# Side-chain swaps in a nanobody against a Panacea domain protein

## The starting design

The starting design is a 125-residue nanobody (VHH) set against a mostly helical surface of its target, the antitoxin SocA-like Panacea domain-containing protein from Flavobacterium.

Target sequence: MYNPVTIVNYFIKKYPNDEQLTPMKLIKLTYIAYGWYLALSDGEQLVDEEPQAWDLGPVLPTLYESLKKYGGNKVKEPIFLKSAVNDAISDQDSDFLDFIWDKYGNCSGRELSAITHTKGTPWSLVYPKGYNLTLPKELVKKYYETKMHEILERAS

Starting nanobody: EVQLVESGGGVVQPGRSLRLSCAASGFIYPYDIDHWVRQAPGKGLEWIGNILTSGFIQYNPSLKSLVTISRDDSTNTLYLQMNSLRAEDTAIYYCARNIFLKLMLGPSGFNYDSWGKGTLVTVSS

The two are predicted to dock like this:
Amino acid sequence: MYNPVTIVNYFIKKYPNDEQLTPMKLIKLTYIAYGWYLALSDGEQLVDEEPQAWDLGPVLPTLYESLKKYGGNKVKEPIFLKSAVNDAISDQDSDFLDFIWDKYGNCSGRELSAITHTKGTPWSLVYPKGYNLTLPKELVKKYYETKMHEILERAS
Amino acid sequence: EVQLVESGGGVVQPGRSLRLSCAASGFIYPYDIDHWVRQAPGKGLEWIGNILTSGFIQYNPSLKSLVTISRDDSTNTLYLQMNSLRAEDTAIYYCARNIFLKLMLGPSGFNYDSWGKGTLVTVSS
Repeated sequence: MYNPVTIVNYFIKKYPNDEQLTPMKLIKLTYIAYGWYLALSDGEQLVDEEPQAWDLGPVLPTLYESLKKYGGNKVKEPIFLKSAVNDAISDQDSDFLDFIWDKYGNCSGRELSAITHTKGTPWSLVYPKGYNLTLPKELVKKYYETKMHEILERAS
Repeated sequence: EVQLVESGGGVVQPGRSLRLSCAASGFIYPYDIDHWVRQAPGKGLEWIGNILTSGFIQYNPSLKSLVTISRDDSTNTLYLQMNSLRAEDTAIYYCARNIFLKLMLGPSGFNYDSWGKGTLVTVSS
């Protein structure tokens, strides 16, 4: 498992020319990667933080705290992370994150927010139940497994 | 680059069983999906089934009772067991592979990332 800031820094370092690389976009990309990773690895977590259902969709609260000072602005530099935290992403996981970007990276933070908090998403099942409740790992996994199976049907 | 080589084809009498093998080499991506596909003479491609890296298996519903897909991870070999063979099962049998992460970007149908050369199965008395 990685620190969520490690994942965010991967995107910042690799895509310095994306003018839409806001805190919202970074948070939603990290959540989407977390969801796909659960499905593809049969329950392994990409990051060591569980998402919560907030007003504008899923959020990693600690990651949000690290990014909130940037407001709606582009994050231009990697976020400081103490050297004692493992920040090396494996080649396999780098390939995974690159494909996540290839699929979702043209979206704005607003568009990714809409994708992740629409009806039928894990967010939609949790948000009505209370304020900032955790999105259960198994609910998120099942949602992305359904998407995985839909993609596989296109290859049958 | 992944290379896929099928073997085990040949002439077999109706009602008999046959096991096909597909040896894979050059494996470099996680989350691969291995498929079996066949093409009868003068006909289009027919998907038989697949196996995911996790071990989850899917079958063409019309063939499900006749075939079994398995994989030996220690030898990186995919298998197709076929039972109660009929003349209509005469075909070239291919193994093929998707990289799931690429499939996630939009390809569909028989647009697989790698194909074997195929092995001919002839069901004849």

Every structure here is a computed model, and every binding outcome is a prediction from such models. Numbering runs sequentially along each chain, without an antibody scheme.

CDR3 supplies most of the interface. Its Phe100 lies against target Trp36, Leu40, Met148, Ile151 and Leu152, and the residues that follow reach target Phe96, Phe99, Lys103 and the target's C-terminal end. In CDR2, Leu52 and Phe56 rest on the helix bearing target Met148. In CDR1, Pro30 meets target Gln92 and Tyr31 meets target Leu40.

Each variant is compared with the parent sequence, meaning the best design so far.

## Y29K

Tyr29, in CDR1, has no consistent contact with the target. The swap to lysine is predicted to boost binding and enters the parent sequence.

Lys29 only grazes target Gln92, but contacts shift elsewhere. Binder Gln58 gains a hydrogen bond to the backbone of target Leu152, and binder Phe110 meets target Ala155, while binder Ile33 and Tyr112 lose contacts. The benefit may therefore be indirect, arising from how the nanobody sits.

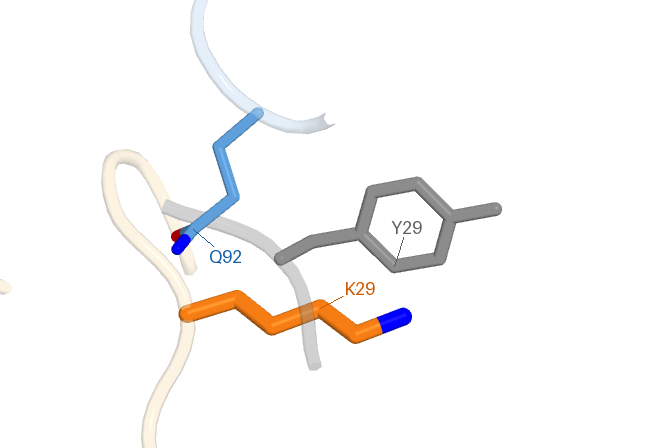
Y29K near target Gln92, with the old binder laid onto the new pose, the old side chain gray, the new one orange and target residues blue. These views use one predicted model apiece and draw its polar contacts as dashes; the text follows the consensus of the predictions, so the two can differ.

## F110V

Phe110, in CDR3, lies against target Leu152, Ala155 and Ser156. Valine here is disfavored by the calculation. It reaches only Ala155, and binder Gln58 loses its hydrogen bond. A short, branched side chain probably cannot span the surface that the ring covers.

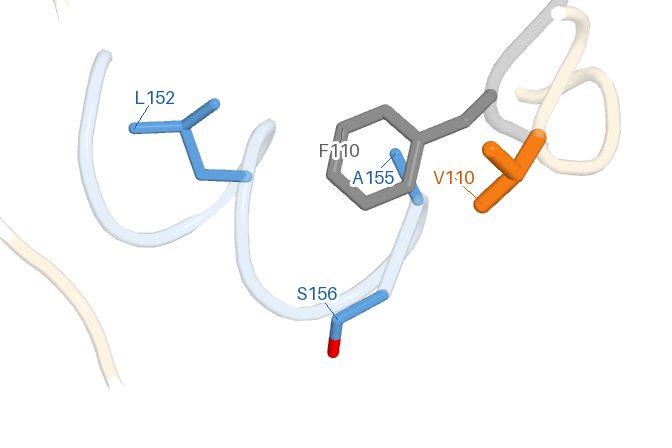
F110V beside target Leu152, Ala155 and Ser156.

## F110L

Leucine now replaces the same ring at the target's C-terminal end. This swap is predicted to diminish binding, so Phe110 stays. Leu110 also touches only target Ala155, suggesting that hydrophobicity is insufficient without the breadth of an aromatic ring.

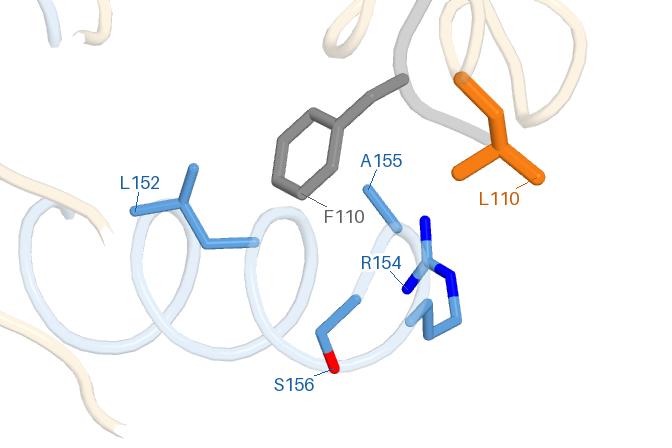
F110L with target Leu152, Arg154, Ala155 and Ser156.

## S54N+F56Y

In CDR2, Ser54 brushes target Ala39, Leu40 and Asp42, while Phe56 rests on target His149 and Leu152. The calculation favors the double swap, and both changes are carried forward.

Asn54 hydrogen-bonds to the backbone of target Ala39, plausibly because its amide reaches farther than serine's hydroxyl. Tyr56 keeps the old ring's contacts and adds target Met148. Since the swaps arrive together, neither can be credited alone.

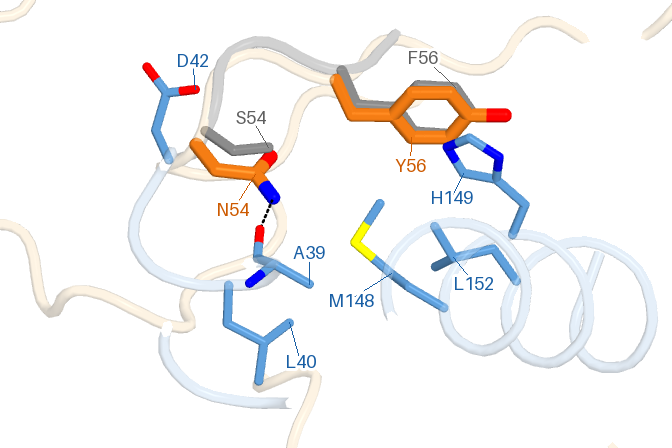
S54N+F56Y with target Ala39, Leu40, Asp42, Met148, His149 and Leu152.

## Y56V

Binder Tyr56, which spans target Met148, His149 and Leu152, becomes valine. Binding is predicted to diminish sharply. The model cannot place this variant reliably, so its contacts are unknown, though the loss of a broad ring against the helix is a plausible cause.

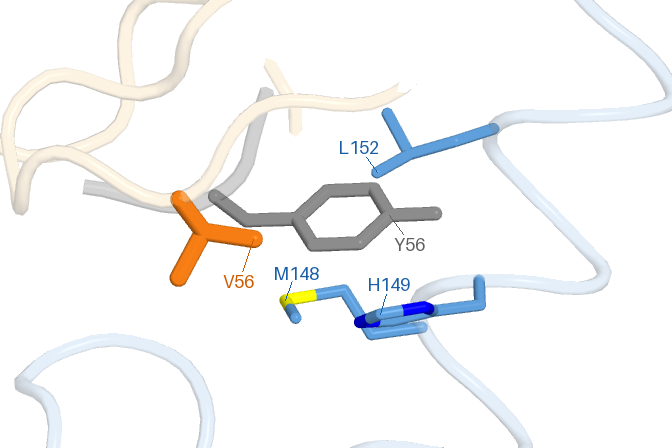
Y56V with target Met148, His149 and Leu152.

## Y31E+F110Y

In the parent sequence, Tyr31 touches target Leu40 and Phe96, and Phe110 touches target Ala155 and Ser156. The pair of swaps is strongly disfavored by the calculation, and no dependable pose emerges. Placing a charged glutamate beside hydrophobic residues could be costly, but this variant alone cannot separate the two swaps.

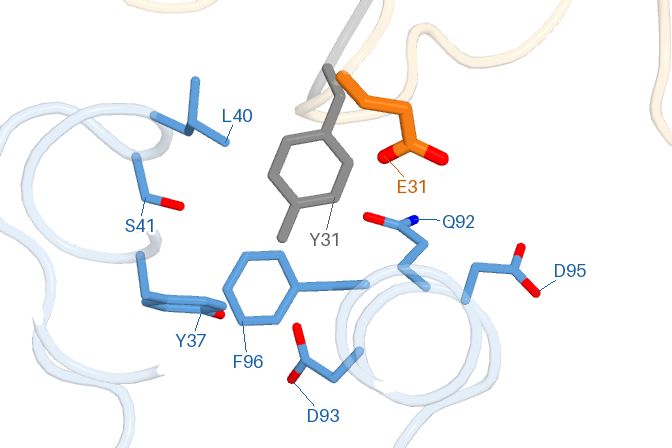
Y31E, with the variant laid onto the earlier design's pose, near target residues including Leu40, Gln92, Asp95 and Phe96.

## G109L

Gly109, in CDR3, makes only glancing contact with target Ala155. Leucine is predicted to diminish binding greatly. It finds no lasting partner, and its neighbor Phe110 loses contact with target Ser156. Glycine allows backbone angles that other residues resist, so the loop may need it for its shape.

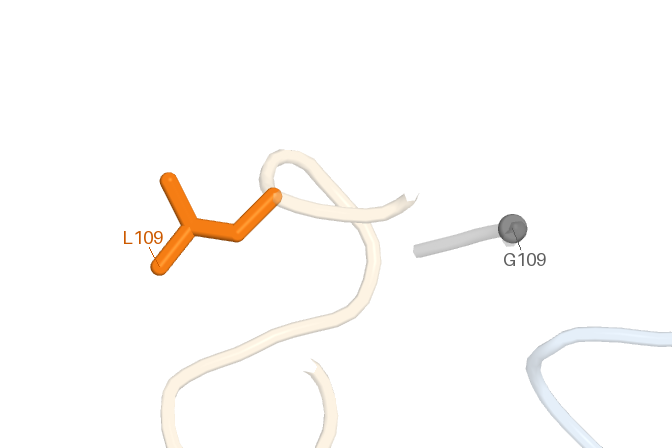
G109L, with the old binder laid onto the new pose and no target residue close enough to draw.

## M104G

Met104, in CDR3, lies against target Trp36 and Lys103, and its backbone hydrogen-bonds to that lysine. The calculation strongly disfavors glycine here. The pose becomes too uncertain to read, but removing the side chain probably both sacrifices hydrophobic packing and loosens the loop.

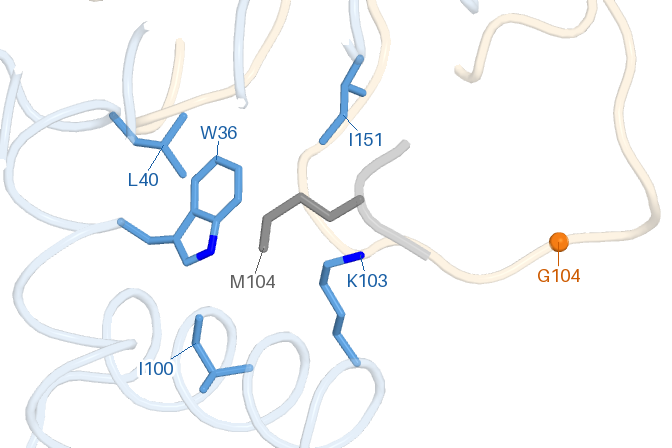
M104G, with the variant laid onto the earlier design's pose, among target Trp36, Leu40, Ile100, Lys103 and Ile151.

## M104L

The same methionine, against target Trp36 and Lys103, becomes leucine. This is predicted to diminish binding, though less than glycine does, and Met104 is retained.

Leu104 keeps the Trp36 contact and the backbone hydrogen bond but no longer packs against target Lys103. New contacts from binder Leu101 and Leu103, to target Leu40 and Ile151 respectively, apparently do not compensate. Methionine's longer, unbranched chain may fit this site better.

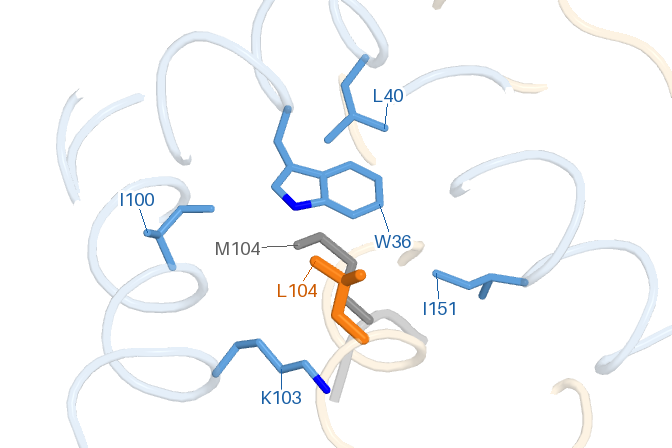
M104L among target Trp36, Leu40, Ile100, Lys103 and Ile151.

## P30I

Pro30, in CDR1, touches only target Gln92. Isoleucine is favored by the calculation and joins the parent sequence.

Ile30 reaches target Tyr37, Leu40 and Ser41 as well as Gln92, to which its backbone now hydrogen-bonds. Binder Lys29 also settles against Gln92. Binder Tyr31 leaves target Leu40 and Phe96 for Gln92 and a hydrogen bond to target Asp95. The gain likely reflects wider packing and a backbone freed from proline's ring, which restricts rotation and leaves no amide hydrogen to donate.

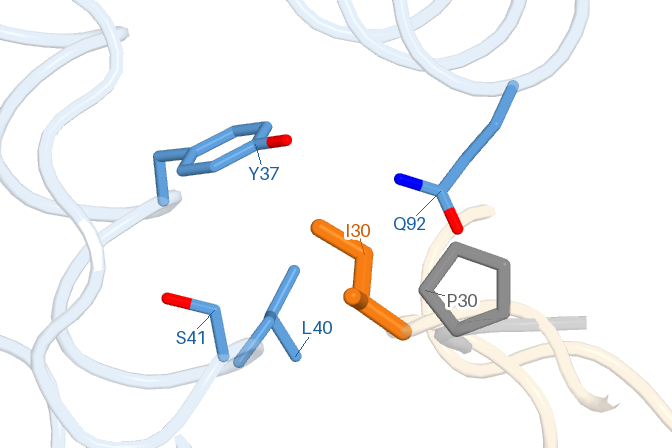
P30I with target Tyr37, Leu40, Ser41 and Gln92.

## F110Y

Binder Phe110, against target Ala155 and Ser156, becomes tyrosine, this time as a single swap. Predicted binding is about the same, so phenylalanine stays.

Tyr110 touches only Ala155. Elsewhere, binder Tyr31 and Leu101 gain hydrophobic contacts while binder Leu105 loses target Phe99. Either ring seems acceptable, which points to Y31E as the likelier problem in the earlier pair, although the parent sequence has since changed.

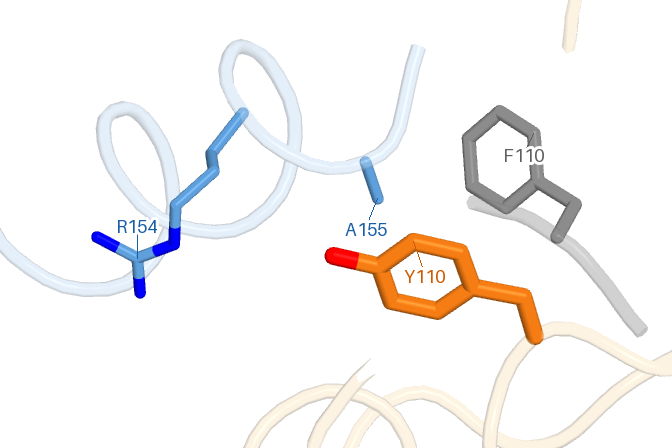
F110Y near target Arg154 and Ala155, with the old binder laid onto the new pose.

## Y56L

Leucine replaces binder Tyr56, which covers target Met148, His149 and Leu152. The variant is disfavored by the calculation. Leu56 holds His149 and Leu152 but misses Met148. Taken with the larger penalty for valine, this suggests that the position rewards reach across the helix.

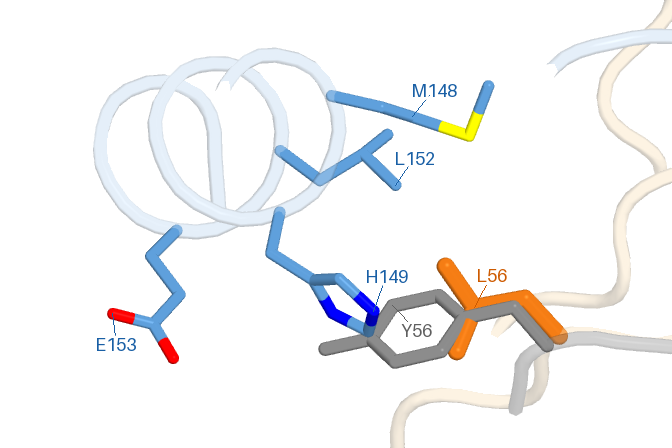
Y56L with target Met148, His149, Leu152 and Glu153.

## L52Y

Leu52, in CDR2, sits against target Met148 and Leu152. Tyrosine is predicted to diminish binding severely.

Tyr52 touches the same residues, yet binder Gln58 loses its hydrogen bond and binder Phe110 loses target Ala155 and Ser156. The bulkier ring probably pushes neighboring parts of the interface apart. A swap can thus preserve its own contacts while costing others.

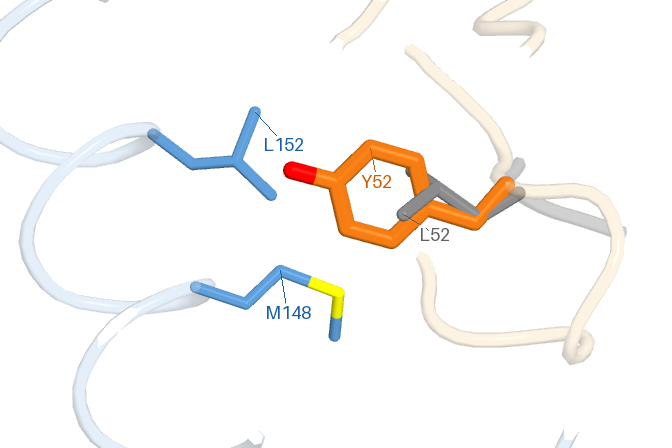
L52Y beside target Met148 and Leu152.

## K102R

Lys102, in CDR3, leans on target Phe99. The calculation is indifferent to arginine here, and lysine remains. Arg102 makes the same contact, as might be expected of another long, positively charged side chain.

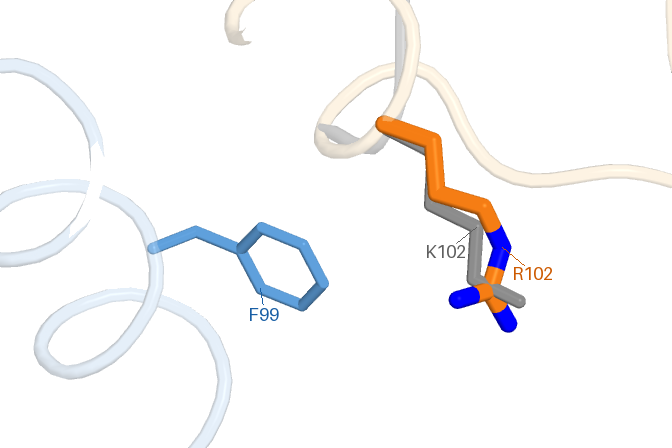
K102R beside target Phe99.

## L105F

Leu105, in CDR3, touches target Phe99, Asp102 and Lys103. Phenylalanine leaves predicted binding essentially unchanged and is not adopted. Phe105 loses target Phe99, while binder Ile30 gains target Phe96 and binder Tyr31 gains both of those rings. These shifts may offset one another.

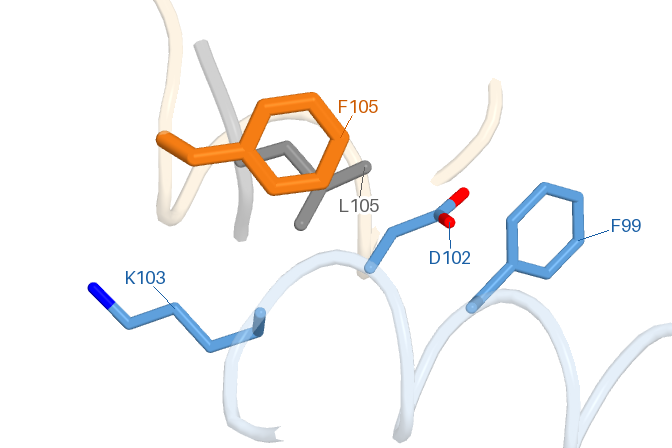
L105F with target Phe99, Asp102 and Lys103.

## L105K

Lysine replaces the same leucine beside target Phe99, Asp102 and Lys103. It is neither favored nor disfavored by the calculation, so Leu105 stays. Lys105 touches only Asp102, and CDR1 gains the same contacts as in the previous variant. Tolerance of both a ring and a charge suggests a permissive position.

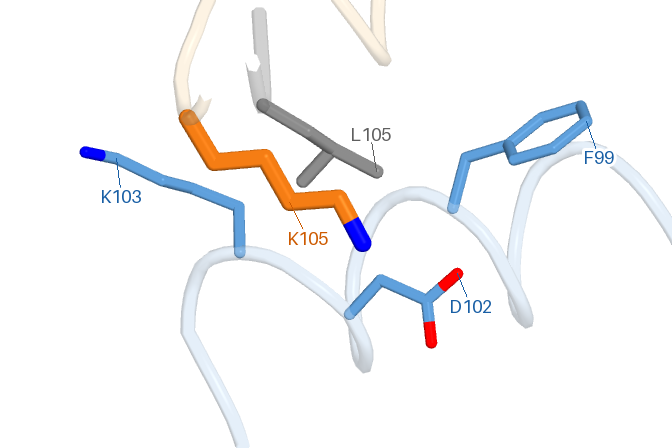
L105K with target Phe99, Asp102 and Lys103.

## N54R

Binder Asn54 hydrogen-bonds to the backbone of target Ala39 and rests against target Asp42. Arginine is heavily disfavored by the calculation.

Arg54 loses that bond and only skims Asp42, despite their opposite charges. Binder Gln58 also loses its hydrogen bond, although binder Ile33 regains target Leu152. Arginine is probably too long for a site that suits a compact polar group.

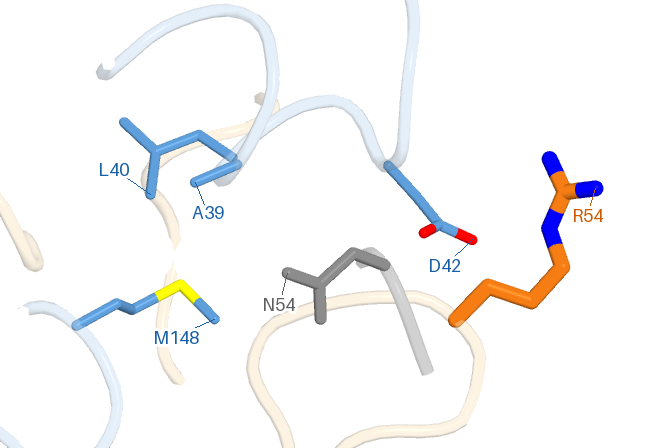
N54R with target Ala39, Leu40, Asp42 and Met148.

## Y31S

Binder Tyr31 lies against target Gln92 and Asp95 and hydrogen-bonds to the latter. The swap to serine is predicted to diminish binding by a wide margin.

Ser31 merely brushes target Leu40. Binder Leu101 and Met104 gain contacts, but binder Leu105 loses target Phe99, and binder Phe110 loses target Ala155 and Ser156. Serine keeps a hydroxyl but presumably cannot deliver it to Asp95 or replace the ring's packing.

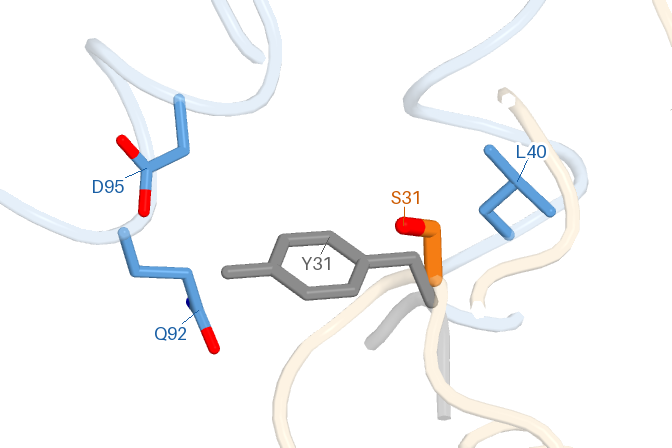
Y31S with target Leu40, Gln92 and Asp95.

## The final design: Y29K+P30I+S54N+F56Y

The best design overall carries these four swaps, all in CDR1 and CDR2. Together they are predicted to boost binding greatly over the start.

Final nanobody: EVQLVESGGGVVQPGRSLRLSCAASGFIKIYDIDHWVRQAPGKGLEWIGNILTNGYIQYNPSLKSLVTISRDDSTNTLYLQMNSLRAEDTAIYYCARNIFLKLMLGPSGFNYDSWGKGTLVTVSS

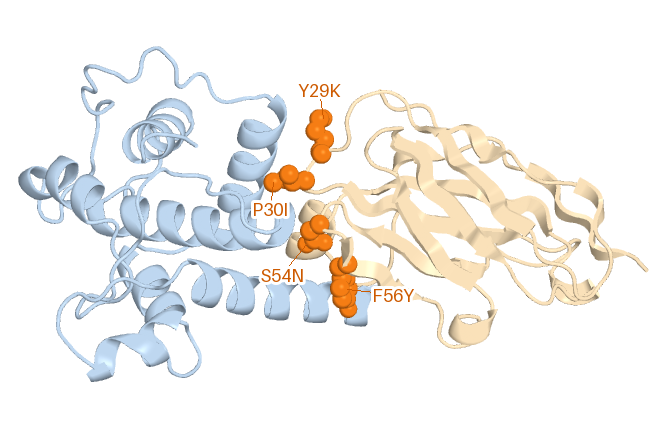
The whole final complex, with the target pale blue, the binder pale orange and side chains that differ from the start as orange spheres.

## What this target wants from a binder

The predictions favor a hydrophobic CDR3 core flanked by closely fitted CDR1 and CDR2 loops. Binder Phe100 and Leu101 cover the target's nonpolar surface around Trp36, Leu40 and Phe96, although no variant tests them. In the same loop, the calculation prefers methionine at 104, glycine at 109 and an aromatic ring at 110. Binder position 102 accepts lysine or arginine, and 105 tolerates varied chemistry.

In CDR2, the predictions favor leucine at 52 and tyrosine at 56 against target Met148 and Leu152, with a compact asparagine at 54 bonding to the target's backbone. In CDR1, they favor lysine over tyrosine at 29, isoleucine at 30 against target Tyr37 and Leu40, and tyrosine at 31 reaching target Asp95.

By these predictions, the changes to avoid in the binder are shrinking the side chains at 31, 56, 104 or 110, and introducing bulky ones at 52, 54 or 109.